The target was tRNA-specific adenosine deaminase.

Target sequence: MFDNQYMNIALSEAKKAYDKGEIPVGCIIVQQPSGIIVAQSHNLSETQKNPNLHAEMIAINEACSKLDSKNLANCDIYVTLEPCVMCASAISNARIKRLFYSCPDVKQGGVENGVRFYTTASCFHRPEIYNEILSSESLGLITSFFRKIRTNKI

Starting minibinder: SEEIEDVSKLLAFYYKYLRNGLELNEQEKEDLKEILGFESLEEVEEFLPEVREFYKENYGDPNQ

A model of the two together, with the target as the first chain:
Amino acid sequence: MFDNQYMNIALSEAKKAYDKGEIPVGCIIVQQPSGIIVAQSHNLSETQKNPNLHAEMIAINEACSKLDSKNLANCDIYVTLEPCVMCASAISNARIKRLFYSCPDVKQGGVENGVRFYTTASCFHRPEIYNEILSSESLGLITSFFRKIRTNKI
Amino acid sequence: SEEIEDVSKLLAFYYKYLRNGLELNEQEKEDLKEILGFESLEEVEEFLPEVREFYKENYGDPNQ
């Protein structure tokens, strides 16, 4: 039976990004078979003024540092929004085994939308892909963030 | 779904208008009006420079 516990933890990270005025995207990396969380992060690109500090990029860096390895082949990544092409490529470079994501991103996504990075000749490693996990929660959080911006309450 | 499409349009607004300093076209403004519940395009036109100023004050000028 599929257990949503890891995606719920990624959503809790997304809520931290929300509270900082960041696009609410959260991410965790889980080492298998132990189930140990080796990275937990959220979007910090505006807060740290670095356009590459997406939740996935931070999480991959933390997991590699914690495991003292550039190879995450025994790890799963959970992210609350479909990865863009940058992060899709980073997941491939890290050799992550499985990618779980919540809501799709029709315009800026790079996995099942956009360039579909894992179908390209430039991709040497393809994770197993599982999508739309707890997608209603992620969609609601992102919509709520932009409604908050509309009223200038950020 | 409609929710998926709406979220994608909101994220595109953020990246285009706020992160990259580009201007929205008329369809994009109409989409924003519909998704965020503005009563008119005039309200959207008033909102856009305000949110861009908020973004500059908190995260810096995207053109610097």

All structures and effects on binding described here were predicted computationally, and none was measured.

## Candidate 1: F47Y/E50T

In the starting design, which served as the first reference, Phe47 in binder helix 3 rested against target Ile149 and Arg150. Nearby binder Glu50 had no lasting contact. F47Y/E50T was predicted to be damaging and was dropped.

Tyr47 still reached target Arg150 but no longer Ile149, and Thr50 stayed off the interface. The added hydroxyl may have drawn the ring away from a hydrophobic contact, though threonine is also a poor helix former and could share the blame.

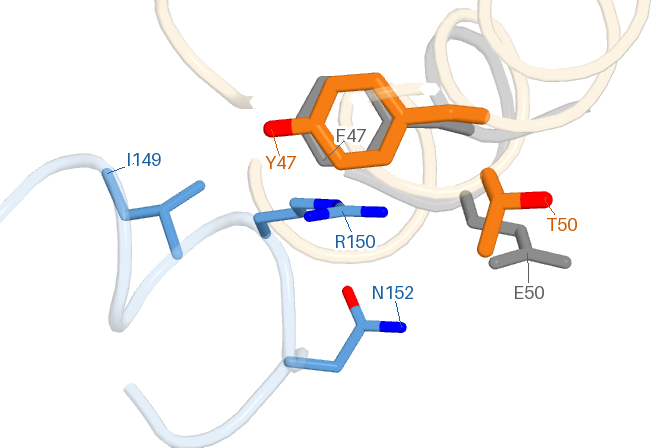
F47Y/E50T near target Ile149, Arg150 and Asn152, with old side chains in gray, new ones in orange and target residues in blue. Each close-up shows one of several predicted models, with close polar atoms joined by dashes; the text counts only contacts that most of the models share.

## Candidate 2: L11E/L36Y

Leu11 in binder helix 1 sat among target Ile23, Leu81, Ile142 and Phe146. Leu36 in binder helix 2 lay against target Phe146, Arg147 and Arg150, with its backbone hydrogen-bonded to Arg150. The double mutant was predicted to bind much more weakly, so the reference stood.

The binder could not be placed reliably, leaving no new contacts to interpret. Burying a carboxylate in a hydrophobic patch is usually costly, which made L11E a natural suspect, but L36Y may have mattered too.

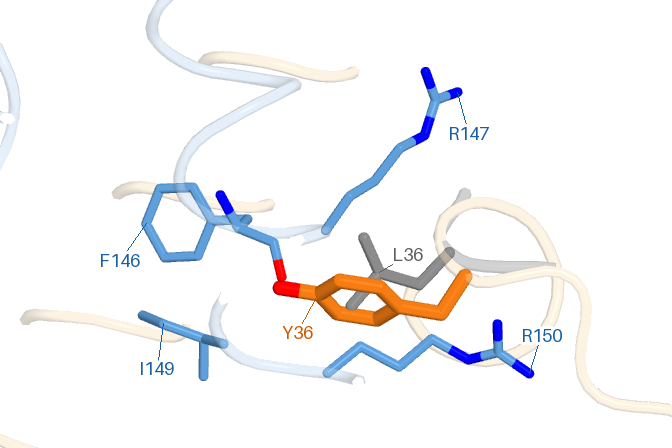
L36Y superimposed on the reference pose, with target Phe146, Arg147, Ile149 and Arg150.

## Candidate 3: E3R

Glu3, near the start of binder helix 1, only grazed target Leu139. Reversing its charge with E3R was predicted to be tolerated, without a gain, and Glu3 was kept.

Arg3 brushed target Ser136 and Leu139. This position was probably too peripheral for the sign of its charge to matter.

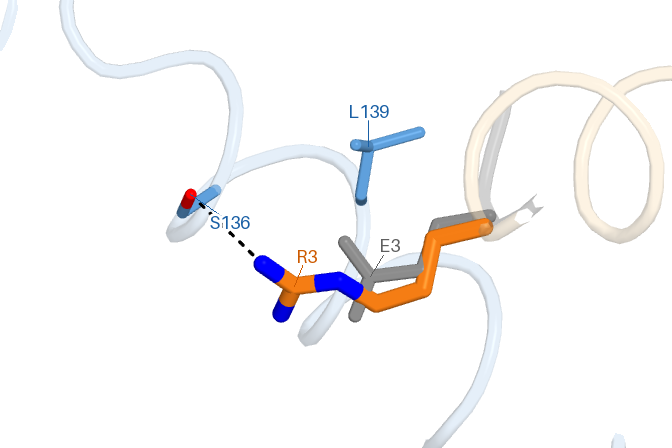
E3R beside target Ser136 and Leu139.

## Candidate 4: F47W

F47W enlarged the helix 3 ring that leaned on target Ile149 and Arg150. The mutation was predicted to be advantageous, and this candidate became the reference.

Trp47 kept both contacts and added a hydrogen bond to the backbone of target Arg150, while binder Arg19 lost touch with target Pro51. An indole offers a broad nonpolar face together with an NH donor, which likely let it gain a polar contact while holding the Ile149 contact that tyrosine had lost.

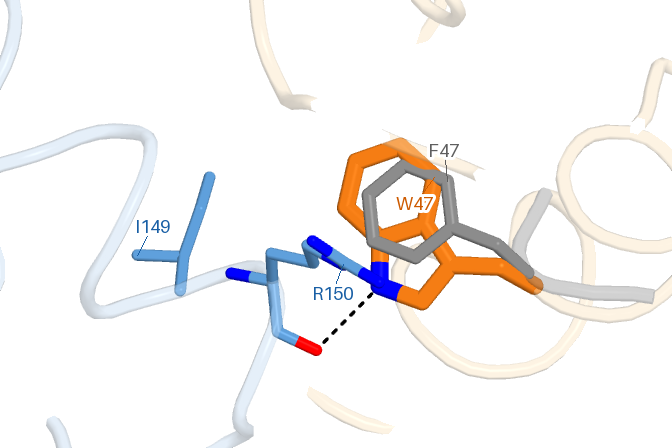
F47W with target Ile149 and Arg150.

## Candidate 5: L36F

In the new reference, binder Leu36 touched target Phe146 and Arg147, and its backbone bonded to Arg150. With L36F, the design was predicted to bind more weakly, and leucine stayed.

Phe36 lay against target Phe146 and Arg150, but the backbone hydrogen bond disappeared, as did a salt bridge from binder Glu43 to Arg150. Helix 1 gained some contacts and lost others, including that of binder Leu11 with target Ile142. The rigid ring seemed to fit only by disturbing its surroundings.

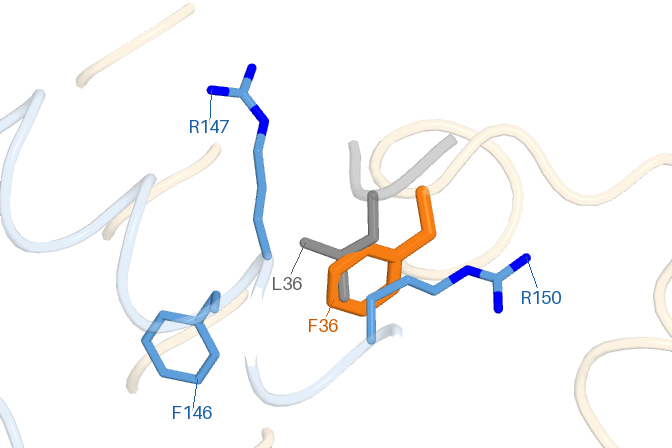
L36F with target Phe146, Arg147 and Arg150.

## Candidate 6: Y14R

Tyr14 in binder helix 1 nestled against target Ile23, Glu46 and Phe146 and hydrogen-bonded to Glu46. Y14R was predicted to be severely damaging and was not carried forward.

Arg14 formed no salt bridge with target Glu46, instead bonding to the backbone of Gly21 and lying along Ile23, Phe145 and Phe146. New hydrogen bonds from binder Tyr55 and Tyr59 did not compensate. Tyrosine probably suited this mixed site because its ring covered nonpolar surface while its hydroxyl reached the acid.

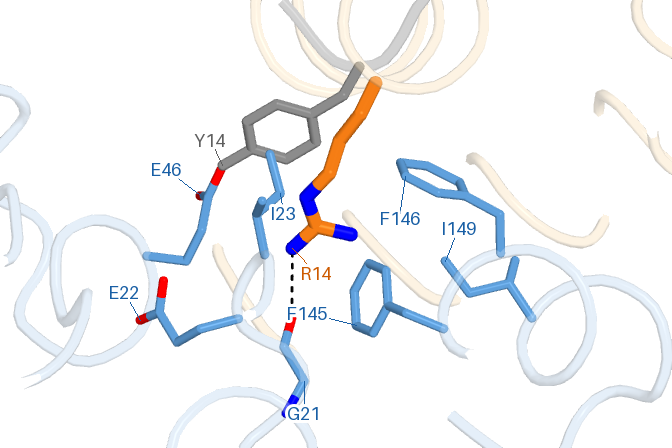
Y14R among target Gly21, Ile23, Glu46, Phe145 and Phe146.

## Candidate 7: E3W/L10M

Both mutations fell in binder helix 1, where Glu3 skimmed target Leu139 and Leu10 pressed on target Phe146. Predicted binding was far weaker for E3W/L10M, and neither was kept.

No trustworthy arrangement of the complex emerged. Flexible methionine may have supported target Phe146 less well, or the bulky tryptophan may have been harder to accommodate than arginine had been. There were no contacts to decide between these explanations.

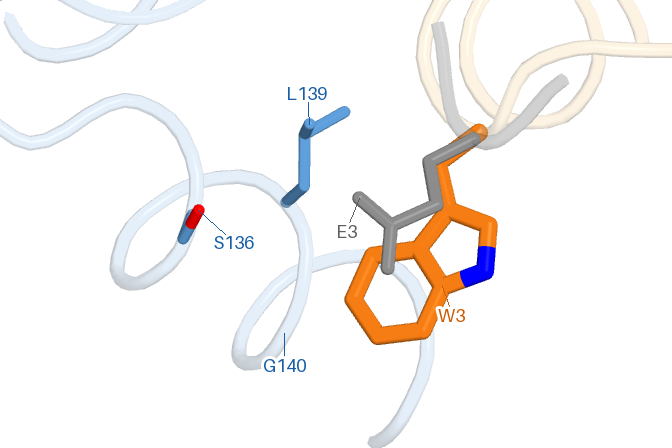
E3W near target Ser136, Leu139 and Gly140.

## Candidate 8: L18V/Y59G

Leu18 in binder helix 1 had no persistent target contact, whereas Tyr59 in helix 3 rested on target Glu46 and hydrogen-bonded to the backbone of Lys20. L18V/Y59G was predicted to be damaging, leaving the reference unchanged.

Val18 remained off the interface, and Gly59 scarcely reached target Glu46 and Lys49. Binder Tyr14 lost its packing against Glu46, and binder Arg19 lost both its salt bridge to Glu46 and a hydrogen bond to target Ser45. Tyr59 may have organized this cluster, although its removal was not tested alone.

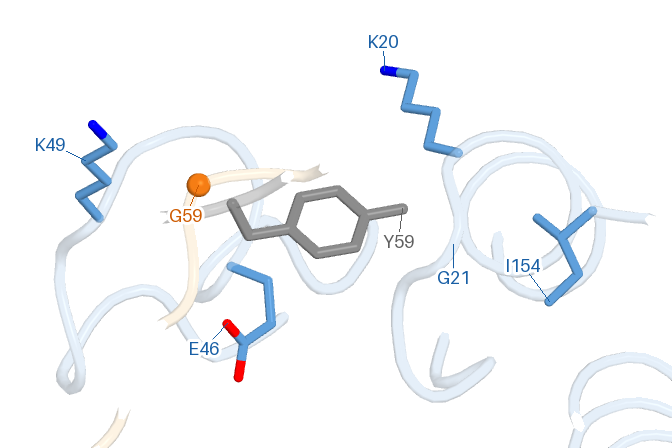
Y59G with target Lys20, Gly21, Glu46, Lys49 and Ile154.

## Candidate 9: S8A/Y59M

S8A removed the hydroxyl from a helix 1 residue lying against target Val106, and Y59M replaced the ring that met target Lys20 and Glu46. This candidate was predicted to bind much more weakly and was set aside.

Its position on the target was too uncertain to assign contacts. Methionine cannot reproduce tyrosine's hydroxyl hydrogen bond, which would fit the previous result, but the loss of serine could also have contributed.

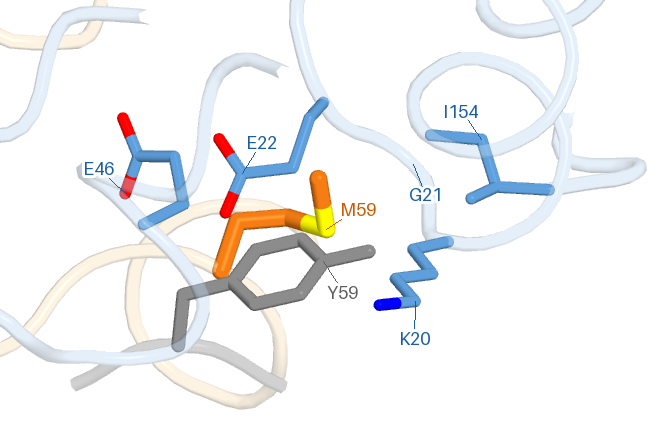
Y59M superimposed on the reference pose, near target Lys20, Gly21, Glu46 and Ile154.

## Candidate 10: I4Y/L36Y

Ile4 in binder helix 1 was tucked against target Pro104 and Leu139, while binder Leu36 engaged target Phe146, Arg147 and Arg150. Tyrosine at both positions was predicted to be highly damaging, and the pair was discarded.

The binder shifted on the target, and neither tyrosine found a stable partner. Binder Leu11, Phe13 and Tyr15 lost their respective contacts with target Ile142, Phe146 and Gln108. One or both rings were presumably too large for the original fit.

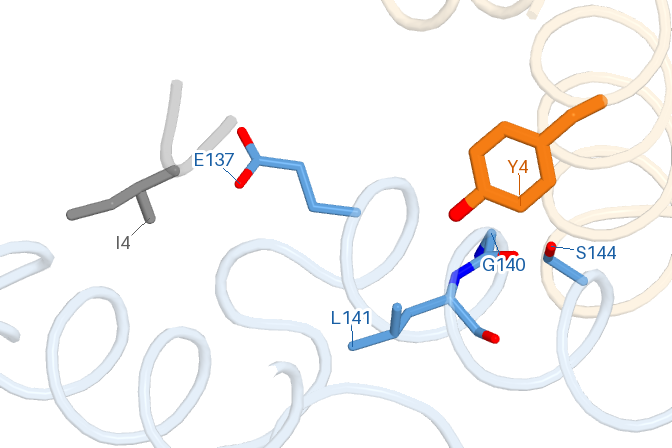
I4Y with the reference binder superimposed on the candidate's pose, near target Glu137, Gly140, Leu141 and Ser144.

## Candidate 11: Y15N/V51W

Tyr15 in binder helix 1 contacted target Gln108, and Val51 in helix 3 contacted target Ile149. Y15N/V51W was predicted to be tolerated but no better, so it was not adopted.

Asn15 hydrogen-bonded to target Gln108, and Trp51 spanned target Phe146 and Ile149. Other contacts appeared, including a hydrogen bond from binder Tyr55 to target Glu46, but binder Phe13 left Phe146 and binder Tyr59 lost its bond to target Lys20. The gains and losses may simply have cancelled.

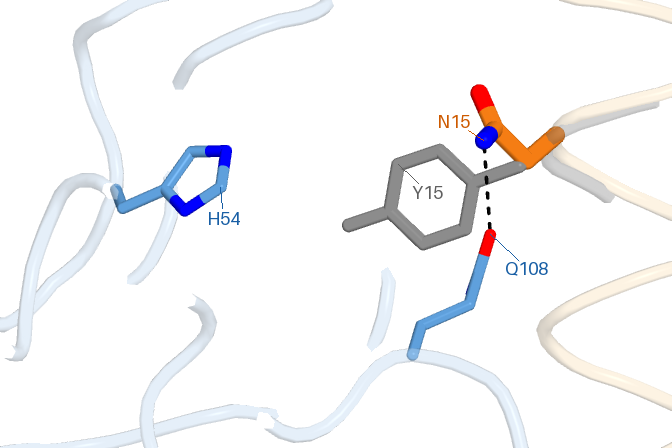
Y15N with target His54 and Gln108.

## Candidate 12: Y15D/F54S

Two binder aromatics became small polar residues: Tyr15, which lay on target Gln108, and Phe54 in helix 3, which lay on the target's C-terminal Ile154. Y15D/F54S was predicted to bind more tightly, and both mutations joined F47W in the reference.

Asp15 hardly touched Gln108, while Ser54 met target Lys153 and hydrogen-bonded to the backbone of Ile154. Binder Val51 now reached Ile154, binder Tyr14 reached target Phe145, and binder Tyr55 bonded to target Glu46. Removing the ring at position 54 may have let the target's tail settle against helix 3, but neither mutation could be credited alone.

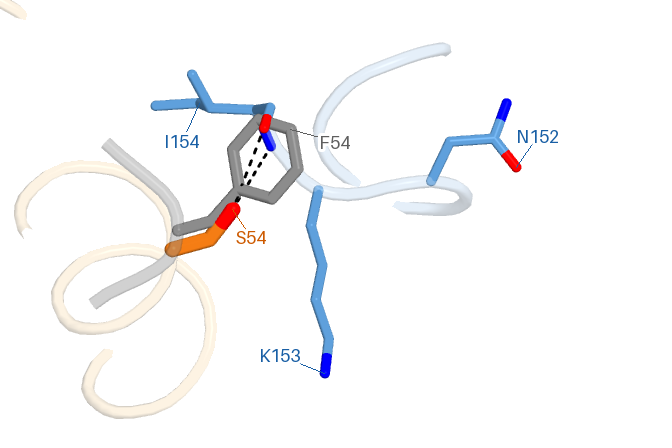
F54S beside target Asn152, Lys153 and Ile154.

## Candidate 13: L36F/S54K

Binder Leu36 now touched target Phe146 and retained its backbone bond to Arg150, while binder Ser54 held target Lys153 and Ile154. L36F/S54K was predicted to be very damaging and went no further.

No dependable pose was obtained. Phenylalanine was the likelier cause, since it had already been unfavorable by itself in the previous reference.

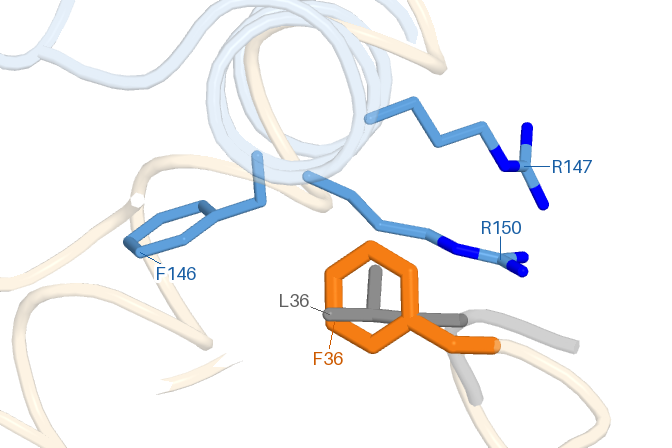
L36F from the double mutant, overlaid on the reference pose with target Phe146, Arg147 and Arg150.

## Candidate 14: E2K

Glu2, at the beginning of binder helix 1, made no consistent contact with the target. E2K left predicted binding essentially unchanged, and glutamate was retained.

Lys2 found no partner either. The side chain probably faced solvent, where either charge was acceptable.

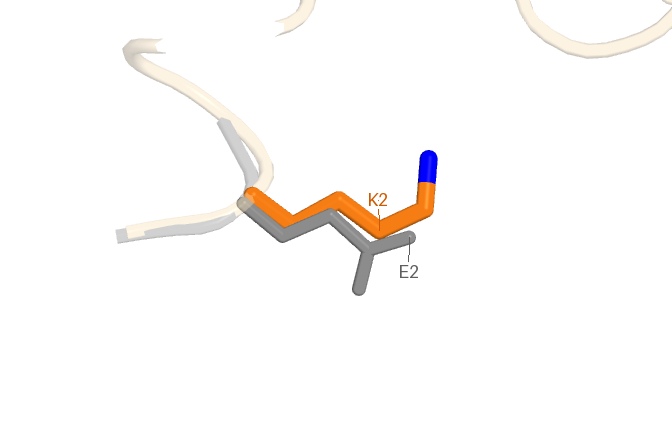
E2K, with no target residue near enough to be drawn.

## Candidate 15: D15G/L36V

D15G removed a binder side chain that grazed target Gln108, and L36V shortened the residue engaging target Phe146 and Arg150. Together they were predicted to be damaging, so the reference held.

Gly15 had no regular contact. Val36 touched target Phe146, Arg147 and Arg150 but lacked the backbone bond to Arg150, although the backbone of binder Ile35 gained one to Arg147. The missing bond might explain the result, as might the lower helix propensity of both new residues.

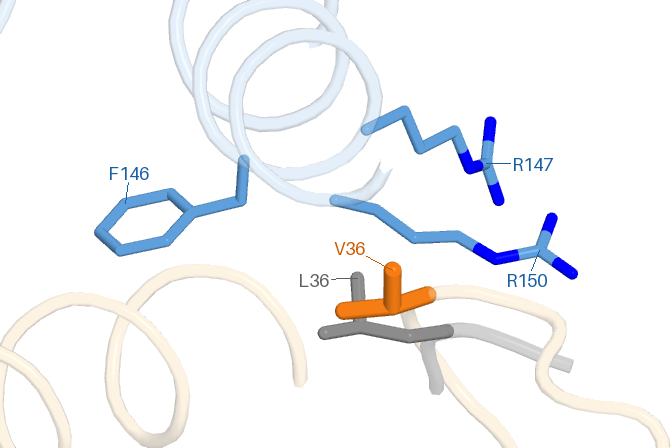
L36V with target Phe146, Arg147 and Arg150.

## Candidate 16: S54K/N58K

Ser54 and Asn58 in binder helix 3 both hydrogen-bonded to the backbone of target Ile154. Lysines at both positions were predicted to be tolerated, with no advantage, and were not kept.

Lys54 lay against target Asn152 and bonded to its backbone, while Lys58 lightly touched target Lys20 and Gly21. Binder Val51 and Tyr59 lost contact with Ile154. The target's tail apparently accepted an alternative polar grip.

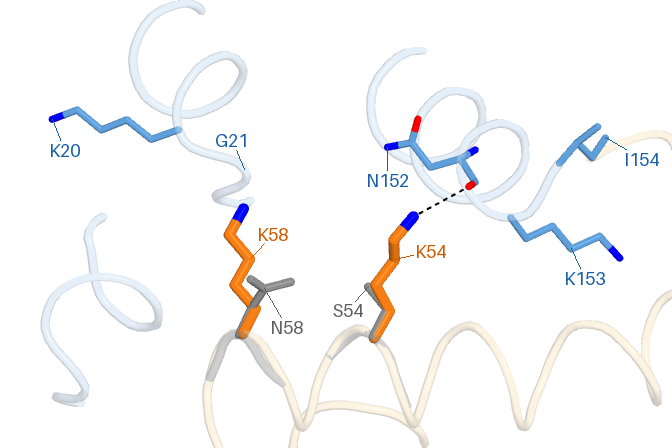
S54K/N58K with target Lys20, Gly21, Asn152, Lys153 and Ile154.

## Candidate 17: L36F

L36F was tried alone in the reference carrying Y15D/F47W/F54S, replacing the leucine that met target Phe146 and Arg150. It was predicted to bind far more weakly and was rejected.

The binder had no well-defined placement. Phenylalanine was thus sufficient for a loss like that of candidate 13, probably through crowding. The contacts did not reveal why the penalty was larger than in candidate 5.

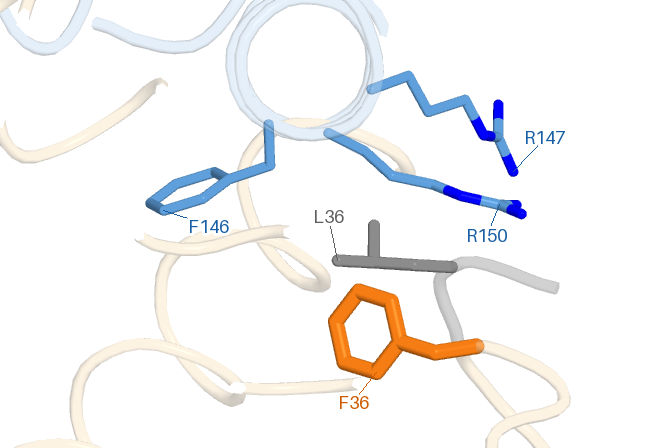
L36F alone, overlaid on the reference pose with target Phe146, Arg147 and Arg150.

## What the predictions favored

The best design was candidate 12, which carried Y15D/F47W/F54S and was predicted to bind much more tightly than the start, with a confidently modelled interface.

Final sequence: SEEIEDVSKLLAFYDKYLRNGLELNEQEKEDLKEILGFESLEEVEEWLPEVRESYKENYGDPNQ

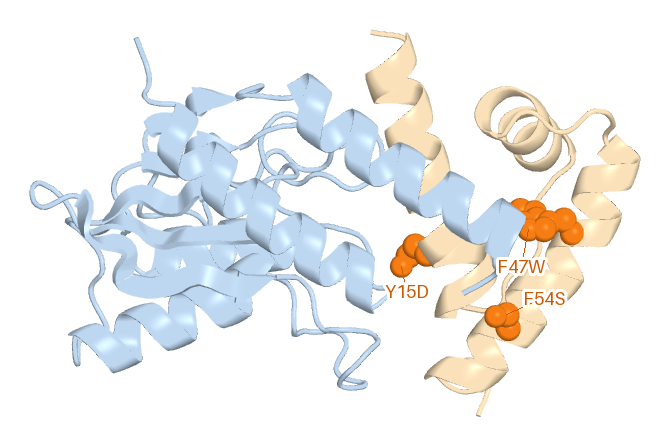
The final complex, with the target in pale blue, the binder in pale orange and the side chains of Y15D/F47W/F54S as orange spheres.

The predictions favored a hydrophobic face on binder helix 1, where Ile4, Val7, Leu10, Leu11 and Phe13 covered the target surface around Ile23, Leu139, Ile142 and Phe146. Beside it, binder Ser8 bonded to the backbone of target Val106, and binder Tyr14, Arg19, Tyr55 and Tyr59 surrounded target Glu46 with rings, hydrogen bond donors and a positive charge. Target Arg150 was best served by leucine at binder position 36 and tryptophan at 47, alongside a salt bridge from Glu43. At binder position 54, a polar side chain able to bond to the backbone of the target's tail appeared suitable.

The clearest things to avoid were phenylalanine at binder position 36 and arginine at 14. Paired mutations also argued, less directly, against other replacements of Leu36, a charge at 11, large rings at 3 or 4, and the loss of Ser8, Leu10 or Tyr59. Binder position 15 did not need an aromatic ring, and reversing the charge at 2 or 3 made little difference to predicted binding.